Recognition of a bacterial DUF2508 family protein by an antibody Fv

Target, a bacterial DUF2508 family protein: MFGKKKNPATYDEKYLLQELMMTKKAMYTAYSNLDNVTDPDLIDCYIYQLNSEQKRYNYLLAKAKESQLSASEF

Starting Fv: VH: DVKLVESGGGLVKLGGSLKLSCAASGFTFSQYYLSWVRQTPEKRLELVATISPGGSFTYHPDTMKGRFTISRDNAKNTLYLQMSSLKSEDTALYYCARELSKSVPGLAYWGQGTTLTVSS VL: DVVMTQTPLSLPVSLGDPASISCRSSQSLLFLPLFDQLHWYLQKPGQSPKLLIYKASNRASGVPDKFSGSGSGTDFTLKISRVEAEDQGVYFCSQSDWVLPTFGGGTKLEIK

This is the structural model for those sequences.
């Protein structure tokens, strides 16, 4: 009929979604702190964290697409 | 008002060295990413180097081959570019530029530039 | 490095007509699901580049509403609703992350 086979969430896919959510939350936190920080060394620290978390998010998002998870959940 | 004033350009022979300066005012210098961007005679814009507020991160395109060193003195509100082993393709107008805000790294504030001419 | 490709390289336009400039990046410019790190500049003859649009669609201070930016991910467009003589110059797109901003090759807009 018209039903499309949808891959069910596996144990690995559940952890992948959790990691995406945690990475996203860490990025929002670092990003929101930038506007309130005045110490240049601390600003460097948050920028480094943002770059690191963006790369991790991109990696996790690519893994989620391989598992056919919906991107709209992120 | 944010103000950036480049200086130190001039005529230099192949293989020579030169240090550019950018004097900044109108903002808390130590809080912002700063960049050197050059405009070639063909009018192309190229990043030369960028430096983080604390100076912990400096970066330049691979094509610069480590010949250029960006630095900043947050106590003097001054950005520097040390250039060495100059080549003819380094002939350009060199701009100092600042990001729009701490959270938006687009280059919004530009100086008037200082010209480097590399002669054979 | 993120490569920025602009088209067209030259854009002759009749006075009062609309204009459109395209910019494509070699990789997605989306910074999380927040915004695209894509910016547009105008450089008039003898002047420094001036920021027109930041984060793909936001007009910089003092920029008239005839300039609009759109697009997301890798494909972006700058539109000018009615071209006037003072709009002549070279338009650049740029991506800017914290590490390595890169620029398109430019689009020269001229009144024909």
């Amino acid at each position: 009929m018209f039903g499309k086979k949808k891959n069910p969430a596996t144990y690995d896919e559940k952890y992948l979604l959790q990691e995406l959510m945690m990475t996203k939350k860490a990025m929002y936190t670092a990003y929101s702190n930038l506007d309130n920080v005045t110490d240049p060394d601390l600003i460097d620290c948050y920028i480094y964290q943002l770059n690191s978390e963006q790369k991790r998010y991109n990696y996790l998002l690519a893994k989620a697409k391989e598992s056919q998870l919906s991107a709209s959940e992120f | 008002d944010v103000k950036l004033v480049e200086s130190g350009g001039g005529l230099v022979k192949l293989g020579g060295s030169l240090k550019l300066s950018c004097a900044a005012s109108g903002f808390t210098f130590s809080q912002y990413y700063l960049s050197w961007v050059r405009q070639t005679p063909e009018k192309r814009l190229e990043l030369v180097a960028t430096i983080s507020p604390g100076g912990s991160f400096t970066y330049h395109p691979d094509t610069m081959k480590g010949r250029f060193t960006i630095s900043r003195d947050n106590a003097k509100n001054t950005l520097y570019l040390q250039m060495s082993s100059l080549k003819s393709e380094d002939t350009a107008l060199y701009y100092c530029a600042r990001e729009l805000s701490k959270s938006v790294p687009g280059l919004a504030y530009w100086g008037q530039g200082t010209t480097l001419t590399v002669s054979s | 490095d993120v490569v920025m490709t602009q088209t067209p390289l030259s854009l002759p336009v009749s006075l009062g007509d609309p204009a459109s400039i395209s910019c494509r990046s070699s990789q997605s410019l989306l910074f999380l699901p927040l915004f695209d790190q894509l910016h547009w500049y105008l450089q008039k003859p003898g002047q420094s580049p001036k920021l027109l649009i930041y984060k793909a669609s936001n007009r910089a201070s003092g920029v008239p509403d005839k300039f609009s930016g759109s697009g997301s991910g890798t494909d972006f467009t700058l539109k000018i609703s009615r071209v006037e003589a003072e709009d002549q110059g070279v338009y650049f797109c740029s991506q800017s992350d914290w590490v390595l901003p890169t620029f398109g090759g430019g689009t020269k807009l001229e009144i024909k």

The site is mostly helical. The heavy chain covers P40, I43 and I47, surrounds D44 with hydrogen bonds from CDR-H2, and reaches Y31, D35 and V37 with CDR-H3. The light chain lays CDR-L1 across K24, M27, Y28, Y31, Q54 and Y57.

Antibody residues carry the prefix H: (heavy) or L: (light), and target residues carry none. Numbering is sequential along each chain. All structures and changes in binding are computed predictions, not measurements. Each variant is made from the best design so far, the incumbent.

1. H:G54L + H:S56Y + H:S103F enlarges three small residues. H:G54 and H:S56 hydrogen-bond to D44, while H:S103 bonds to D35 and Y31. Carrying these substitutions, the modelled complex appears far less stable than the incumbent, and the variant is dropped. It has no reliable pose from which to read contacts. Bulky groups may crowd these polar sites, but the blame cannot be divided.

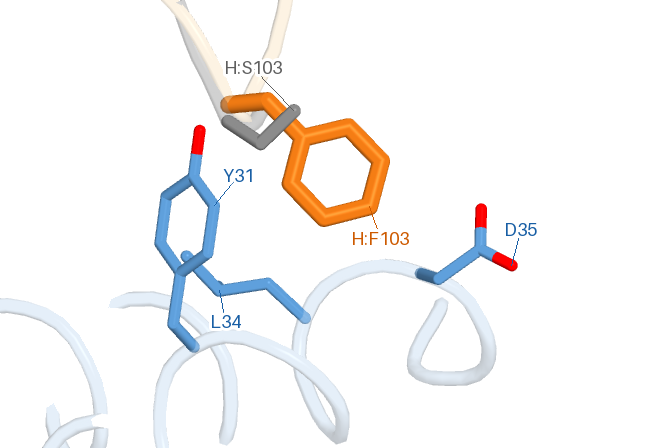
H:S103F beside Y31, L34 and D35, with the old side chain gray, the new one orange and target residues blue. In every panel, a dashed line is a polar contact in that particular model; a bond that most other predictions lack is treated as absent in the text.

2. H:Q31F + H:G54T + L:L32V alters both chains. H:Q31 rests on T38 and I43, H:G54 bonds to D44, and L:L32 touches M27 and Y57 while its backbone bonds to Q54. The set seems to leave predicted affinity intact and is not kept. Phenylalanine and valine retain their predecessors' partners, and valine adds K24. Threonine meets P40 and D41, but H:54 through H:56 lose their bonds to D44. New contacts from H:K102 to I43 and L:D97 to N51 may compensate.

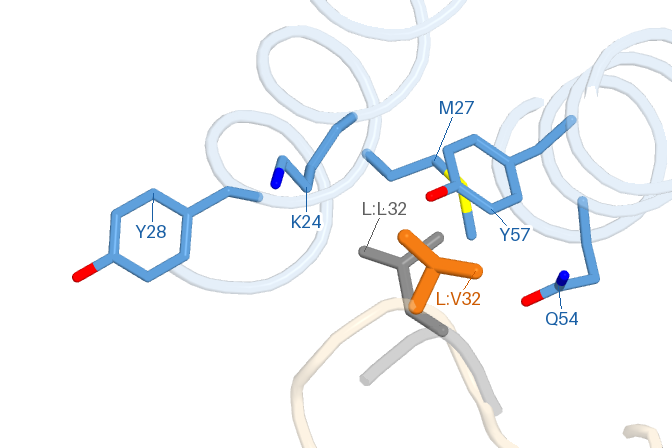
L:L32V with target residues K24, M27, Y28, Q54 and Y57.

3. H:S30G + H:Q31K + L:L34K replaces residues lying, respectively, against P40, against T38 and I43, and against Y28 and Y31. The computed outcome is a large loss of binding, so the incumbent stays. The Fv cannot be placed with confidence. Putting charge on largely nonpolar surfaces is a plausible cost, though neither lysine is tested alone.

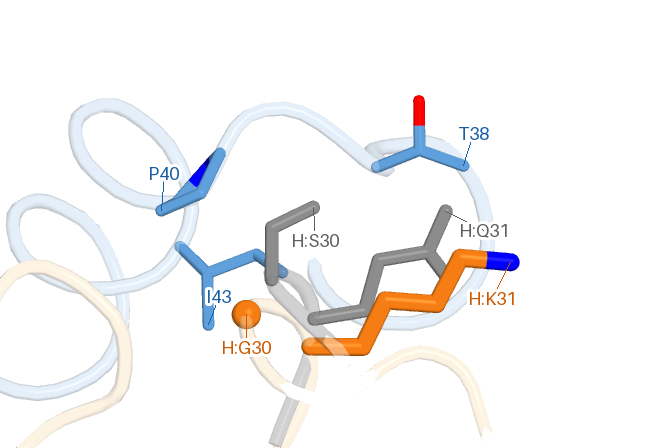
H:Q31K and H:S30G with target residues T38, P40 and I43.

4. L:L34W puts a larger, aromatic side chain where leucine touches Y28 and Y31. The prediction is no real effect on binding, and leucine stays. Tryptophan contacts Y28 but not Y31, and H:Y33 parts from I47. The position seems to accommodate extra hydrophobic bulk without profiting from it.

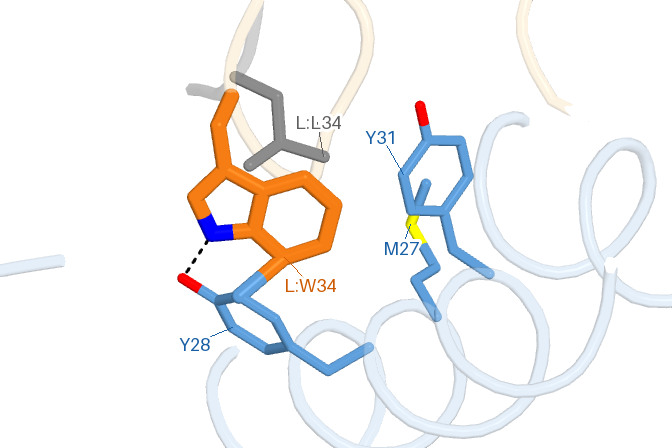
L:L34W with target residues M27, Y28 and Y31.

5. L:L32Q makes a polar residue of the leucine that touches M27 and Y57 and bonds through its backbone to Q54. With this substitution, the modelled complex appears less stable than the incumbent, which is retained. Glutamine only grazes Q54, with neither the packing nor the hydrogen bond. Its amide may favor solvent and draw the loop out of position.

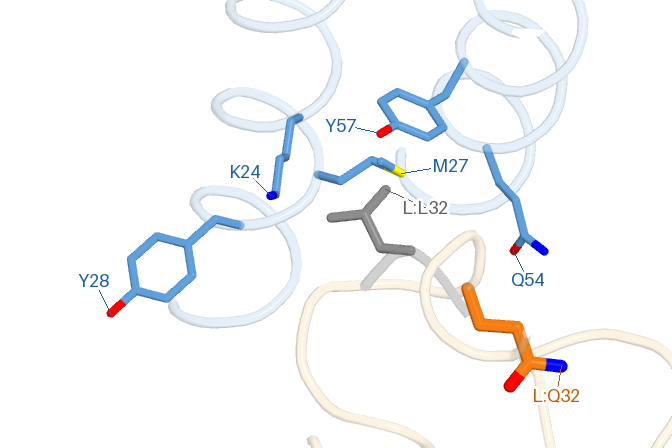
L:L32Q with target residues K24, M27, Y28, Q54 and Y57.

6. H:G54S adds a small hydroxyl side chain where glycine offers only a backbone bond to D44. It seems to enhance predicted affinity, and the variant becomes the incumbent. Serine keeps that bond, adds a side-chain bond to D44, and settles against P40 and D41. Elsewhere the L:D97 backbone bonds to N51, while H:S30 eases off P40 and the H:G55 and H:S56 backbones release D44. A compact donor beside the carboxylate probably outweighs these losses.

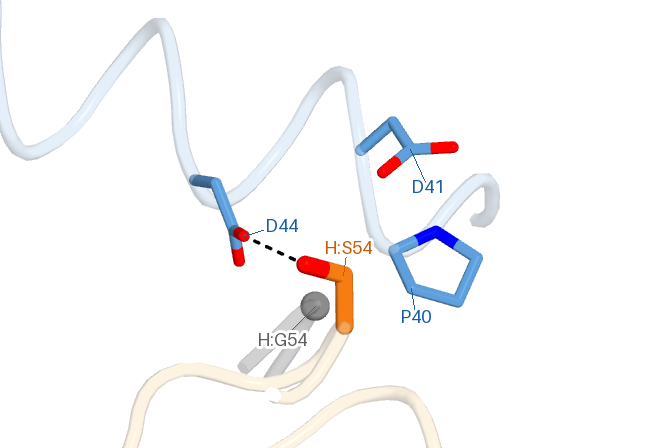
H:G54S with target residues P40, D41 and D44.

7. H:Y33F removes the hydroxyl from a ring that leans on I47. The computed outcome is no real change in binding, and tyrosine remains. Phenylalanine also meets I47, suggesting that the ring supplies the useful contact.

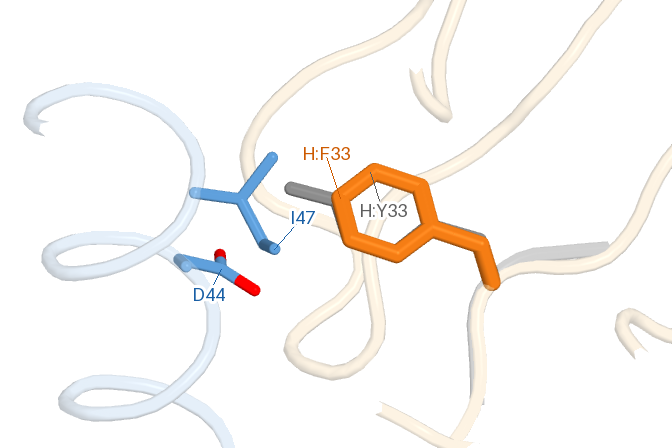
H:Y33F with target residues D44 and I47.

8. H:P53A replaces the proline that sits against P40 and I43. The prediction is stronger binding, and the substitution is carried forward. Alanine keeps both contacts and gains a backbone hydrogen bond to D44. Proline has no amide hydrogen to donate, so freeing this group is the likely benefit. H:K102 also picks up I43, and L:W98 picks up L50.

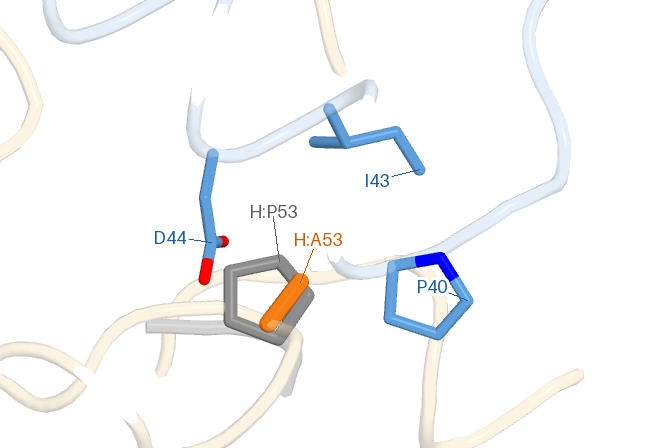
H:P53A with target residues P40, I43 and D44.

9. L:P33G exchanges another proline, this one touching K24, for flexible glycine. Carrying it, the modelled complex appears about as stable as the incumbent, which stands. Glycine makes no persistent contact with the target, so the contact with K24 probably contributes little here.

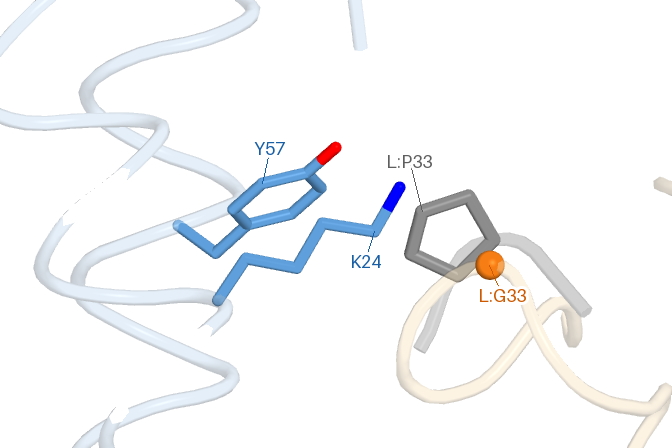
L:P33G with target residues K24 and Y57.

10. H:S30N lengthens a residue that now only brushes P40. It seems to leave predicted affinity unchanged and is not adopted. Asparagine makes fuller contact with P40, but that contact appears to be worth little.

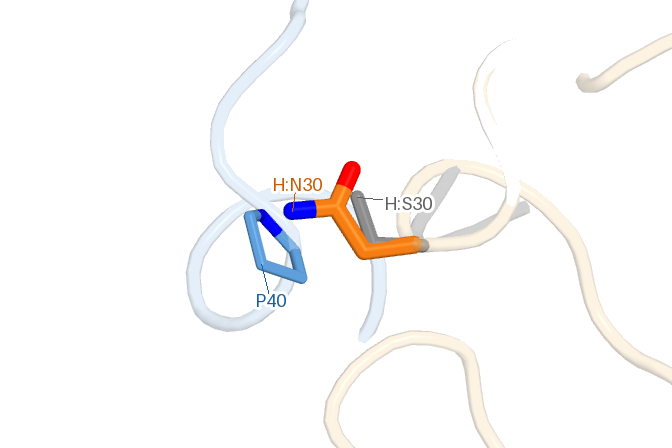
H:S30N with target residue P40.

11. H:Y33R + L:L32Y + L:P33Y introduces a charge and two aromatic rings. In the present incumbent, H:Y33 touches D44 and I47, L:L32 touches M27 and Y28, and L:P33 touches K24. The computed outcome is a loss of binding, and the set is discarded. Arginine retains I47 but forms no salt bridge to D44. L:Y32 lies against K24 and Y28, while L:Y33 hardly reaches K24. Backbone bonds from H:S103 to Y31 and L:D97 to N51 disappear, suggesting that the substitutions together disturb how the Fv sits.

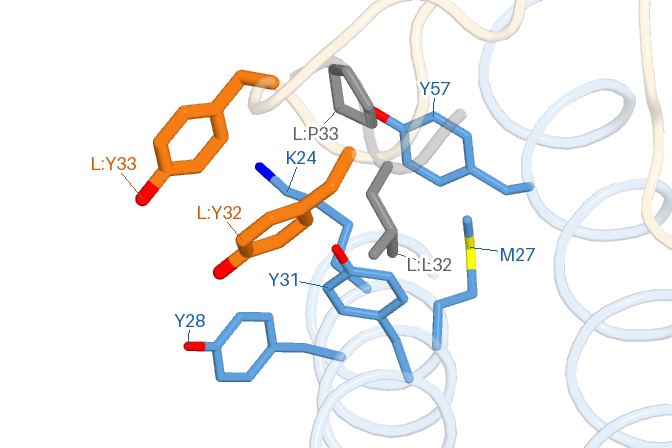
L:L32Y and L:P33Y with target residues K24, M27, Y28, Y31 and Y57.

12. H:Y33M + H:S54L + L:P33T replaces the ring on D44 and I47, the serine now bonded to D41 and D44, and the proline on K24. The combination seems to diminish predicted affinity sharply, and the incumbent stays. Methionine keeps only I47, and threonine skims Y31 and Q54. Leucine preserves the packing and backbone bond but cannot make serine's side-chain bonds. Although H:S56 regains D44 and H:F57 reaches I47, H:S103 loses its backbone bond to Y31, and L:F31 leaves Y31 and L50. Leucine beside two carboxylates is a reasonable suspect, as in variant 1, but neither variant isolates it.

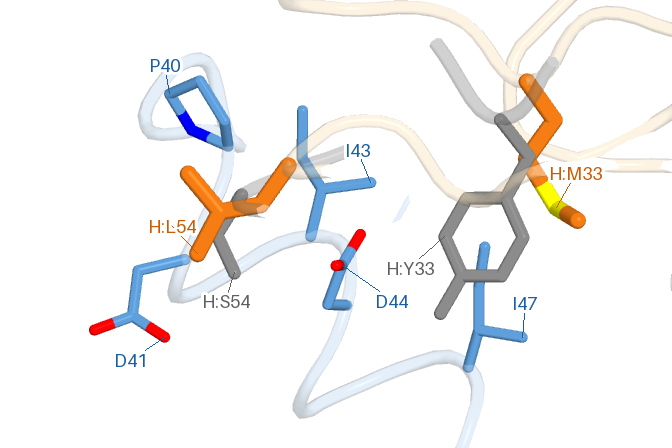
H:S54L and H:Y33M with target residues P40, D41, I43, D44 and I47.

13. L:L32G + L:Q37R + L:L100N removes the side chain touching M27 and Y28 and changes two residues that have no lasting target contact. The prediction is enhanced binding, and all three pass into the incumbent. The backbones of L:G32 and L:L30 now bond to Q54, and L:F31 lies against it. H:S56 gains a bond to D44, while H:F57 leaves D44, and L:F31 and L:W98 leave Y31. Glycine may let the loop close around Q54, repaying the lost packing as glutamine does not. L:R37 and L:N100 still lack steady contacts, but indirect contributions cannot be excluded.

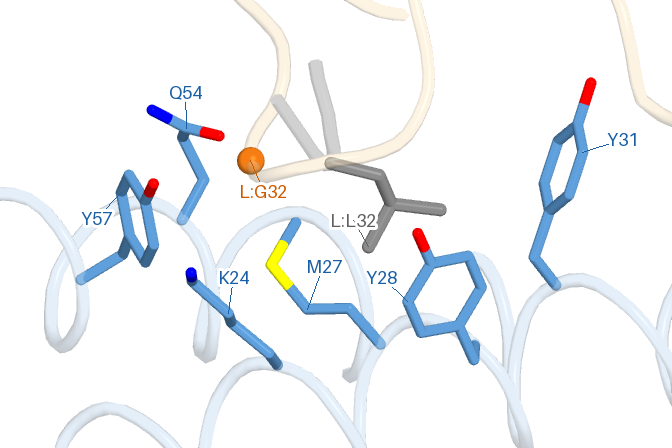
L:L32G with target residues K24, M27, Y28, Y31, Q54 and Y57.

14. L:F35R puts a cation in place of a ring that rests on Y31. With arginine here, the modelled complex appears less stable than the incumbent, so phenylalanine is kept. Arginine can in principle pair with an aromatic face, but here it finds no stable partner on the target. L:L30 also loses its bond to Q54, and L:F31 loses M27 and L50. The phenyl ring probably helps position the whole loop.

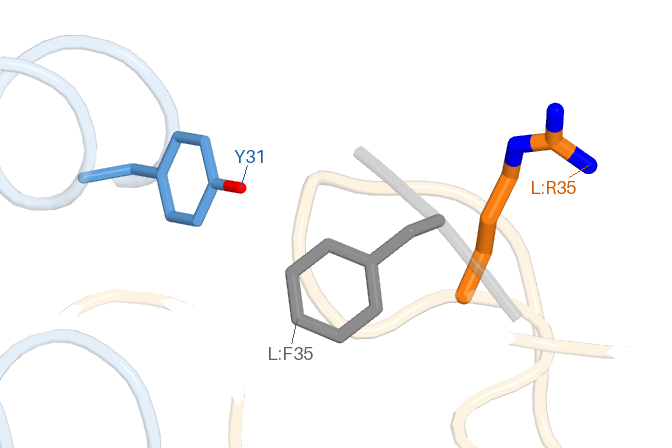
L:F35R with target residue Y31.

15. L:L30F changes a residue that engages Q54 through its backbone alone. The computed outcome is no appreciable change in binding, and leucine is retained. Phenylalanine makes the same bond, consistent with a side chain that plays little part in recognition.

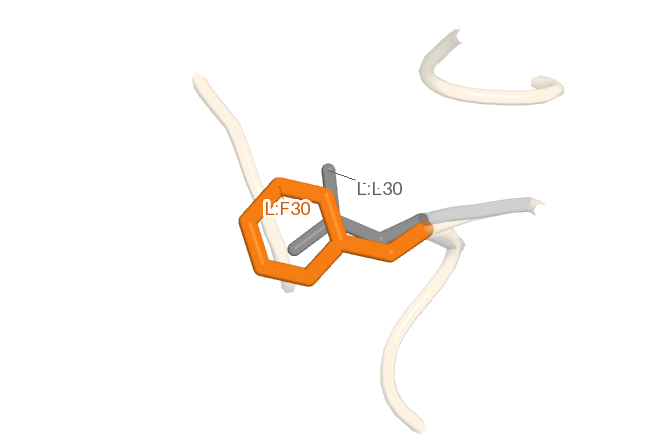
L:L30F, with no target residue near enough to be drawn.

The best design overall carries H:P53A + H:G54S + L:L32G + L:Q37R + L:L100N. It is predicted to bind far better than the starting Fv, and its interface is modelled with confidence.

Final Fv: VH: DVKLVESGGGLVKLGGSLKLSCAASGFTFSQYYLSWVRQTPEKRLELVATISASGSFTYHPDTMKGRFTISRDNAKNTLYLQMSSLKSEDTALYYCARELSKSVPGLAYWGQGTTLTVSS VL: DVVMTQTPLSLPVSLGDPASISCRSSQSLLFGPLFDRLHWYLQKPGQSPKLLIYKASNRASGVPDKFSGSGSGTDFTLKISRVEAEDQGVYFCSQSDWVNPTFGGGTKLEIK

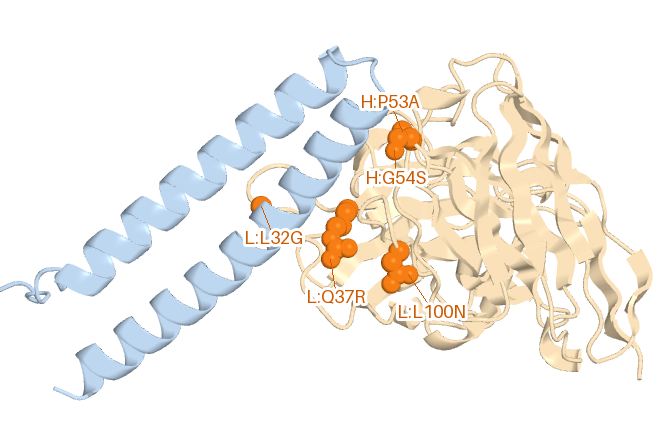
The whole final complex, with the target pale blue, the binder pale orange and side chains that differ from the start as orange spheres.

On the heavy chain, the predictions favor small hydrogen-bond donors around D44: serines at H:52, H:54 and H:56, and alanine with its free backbone amide at H:53. The evidence is clearest for H:A53 and H:S54, each introduced alone. Either tyrosine or phenylalanine at H:33 serves against I47. H:Q31 on T38 and I43, H:F57 on Y48, H:K102 at the V37 backbone and H:S103 at Y31 and D35 complete this side, though none is varied alone.

On the light chain, they favor a CDR-L1 backbone that can bond to Q54, with glycine at L:32 in the company of L:R37 and L:N100. Nonpolar side chains at L:31, L:33, L:34 and L:35 cover the surface around M27, Y28 and Y31, while L:W98 covers L34, I47 and L50. The predictions disfavor glutamine at L:32 and arginine at L:35. Less certainly, because the evidence comes from combinations, they disfavor bulky residues beside D44 and D35 and new charges on the nonpolar patches. Larger side chains at H:30, L:30 or L:34 bring no predicted gain in the variants tried.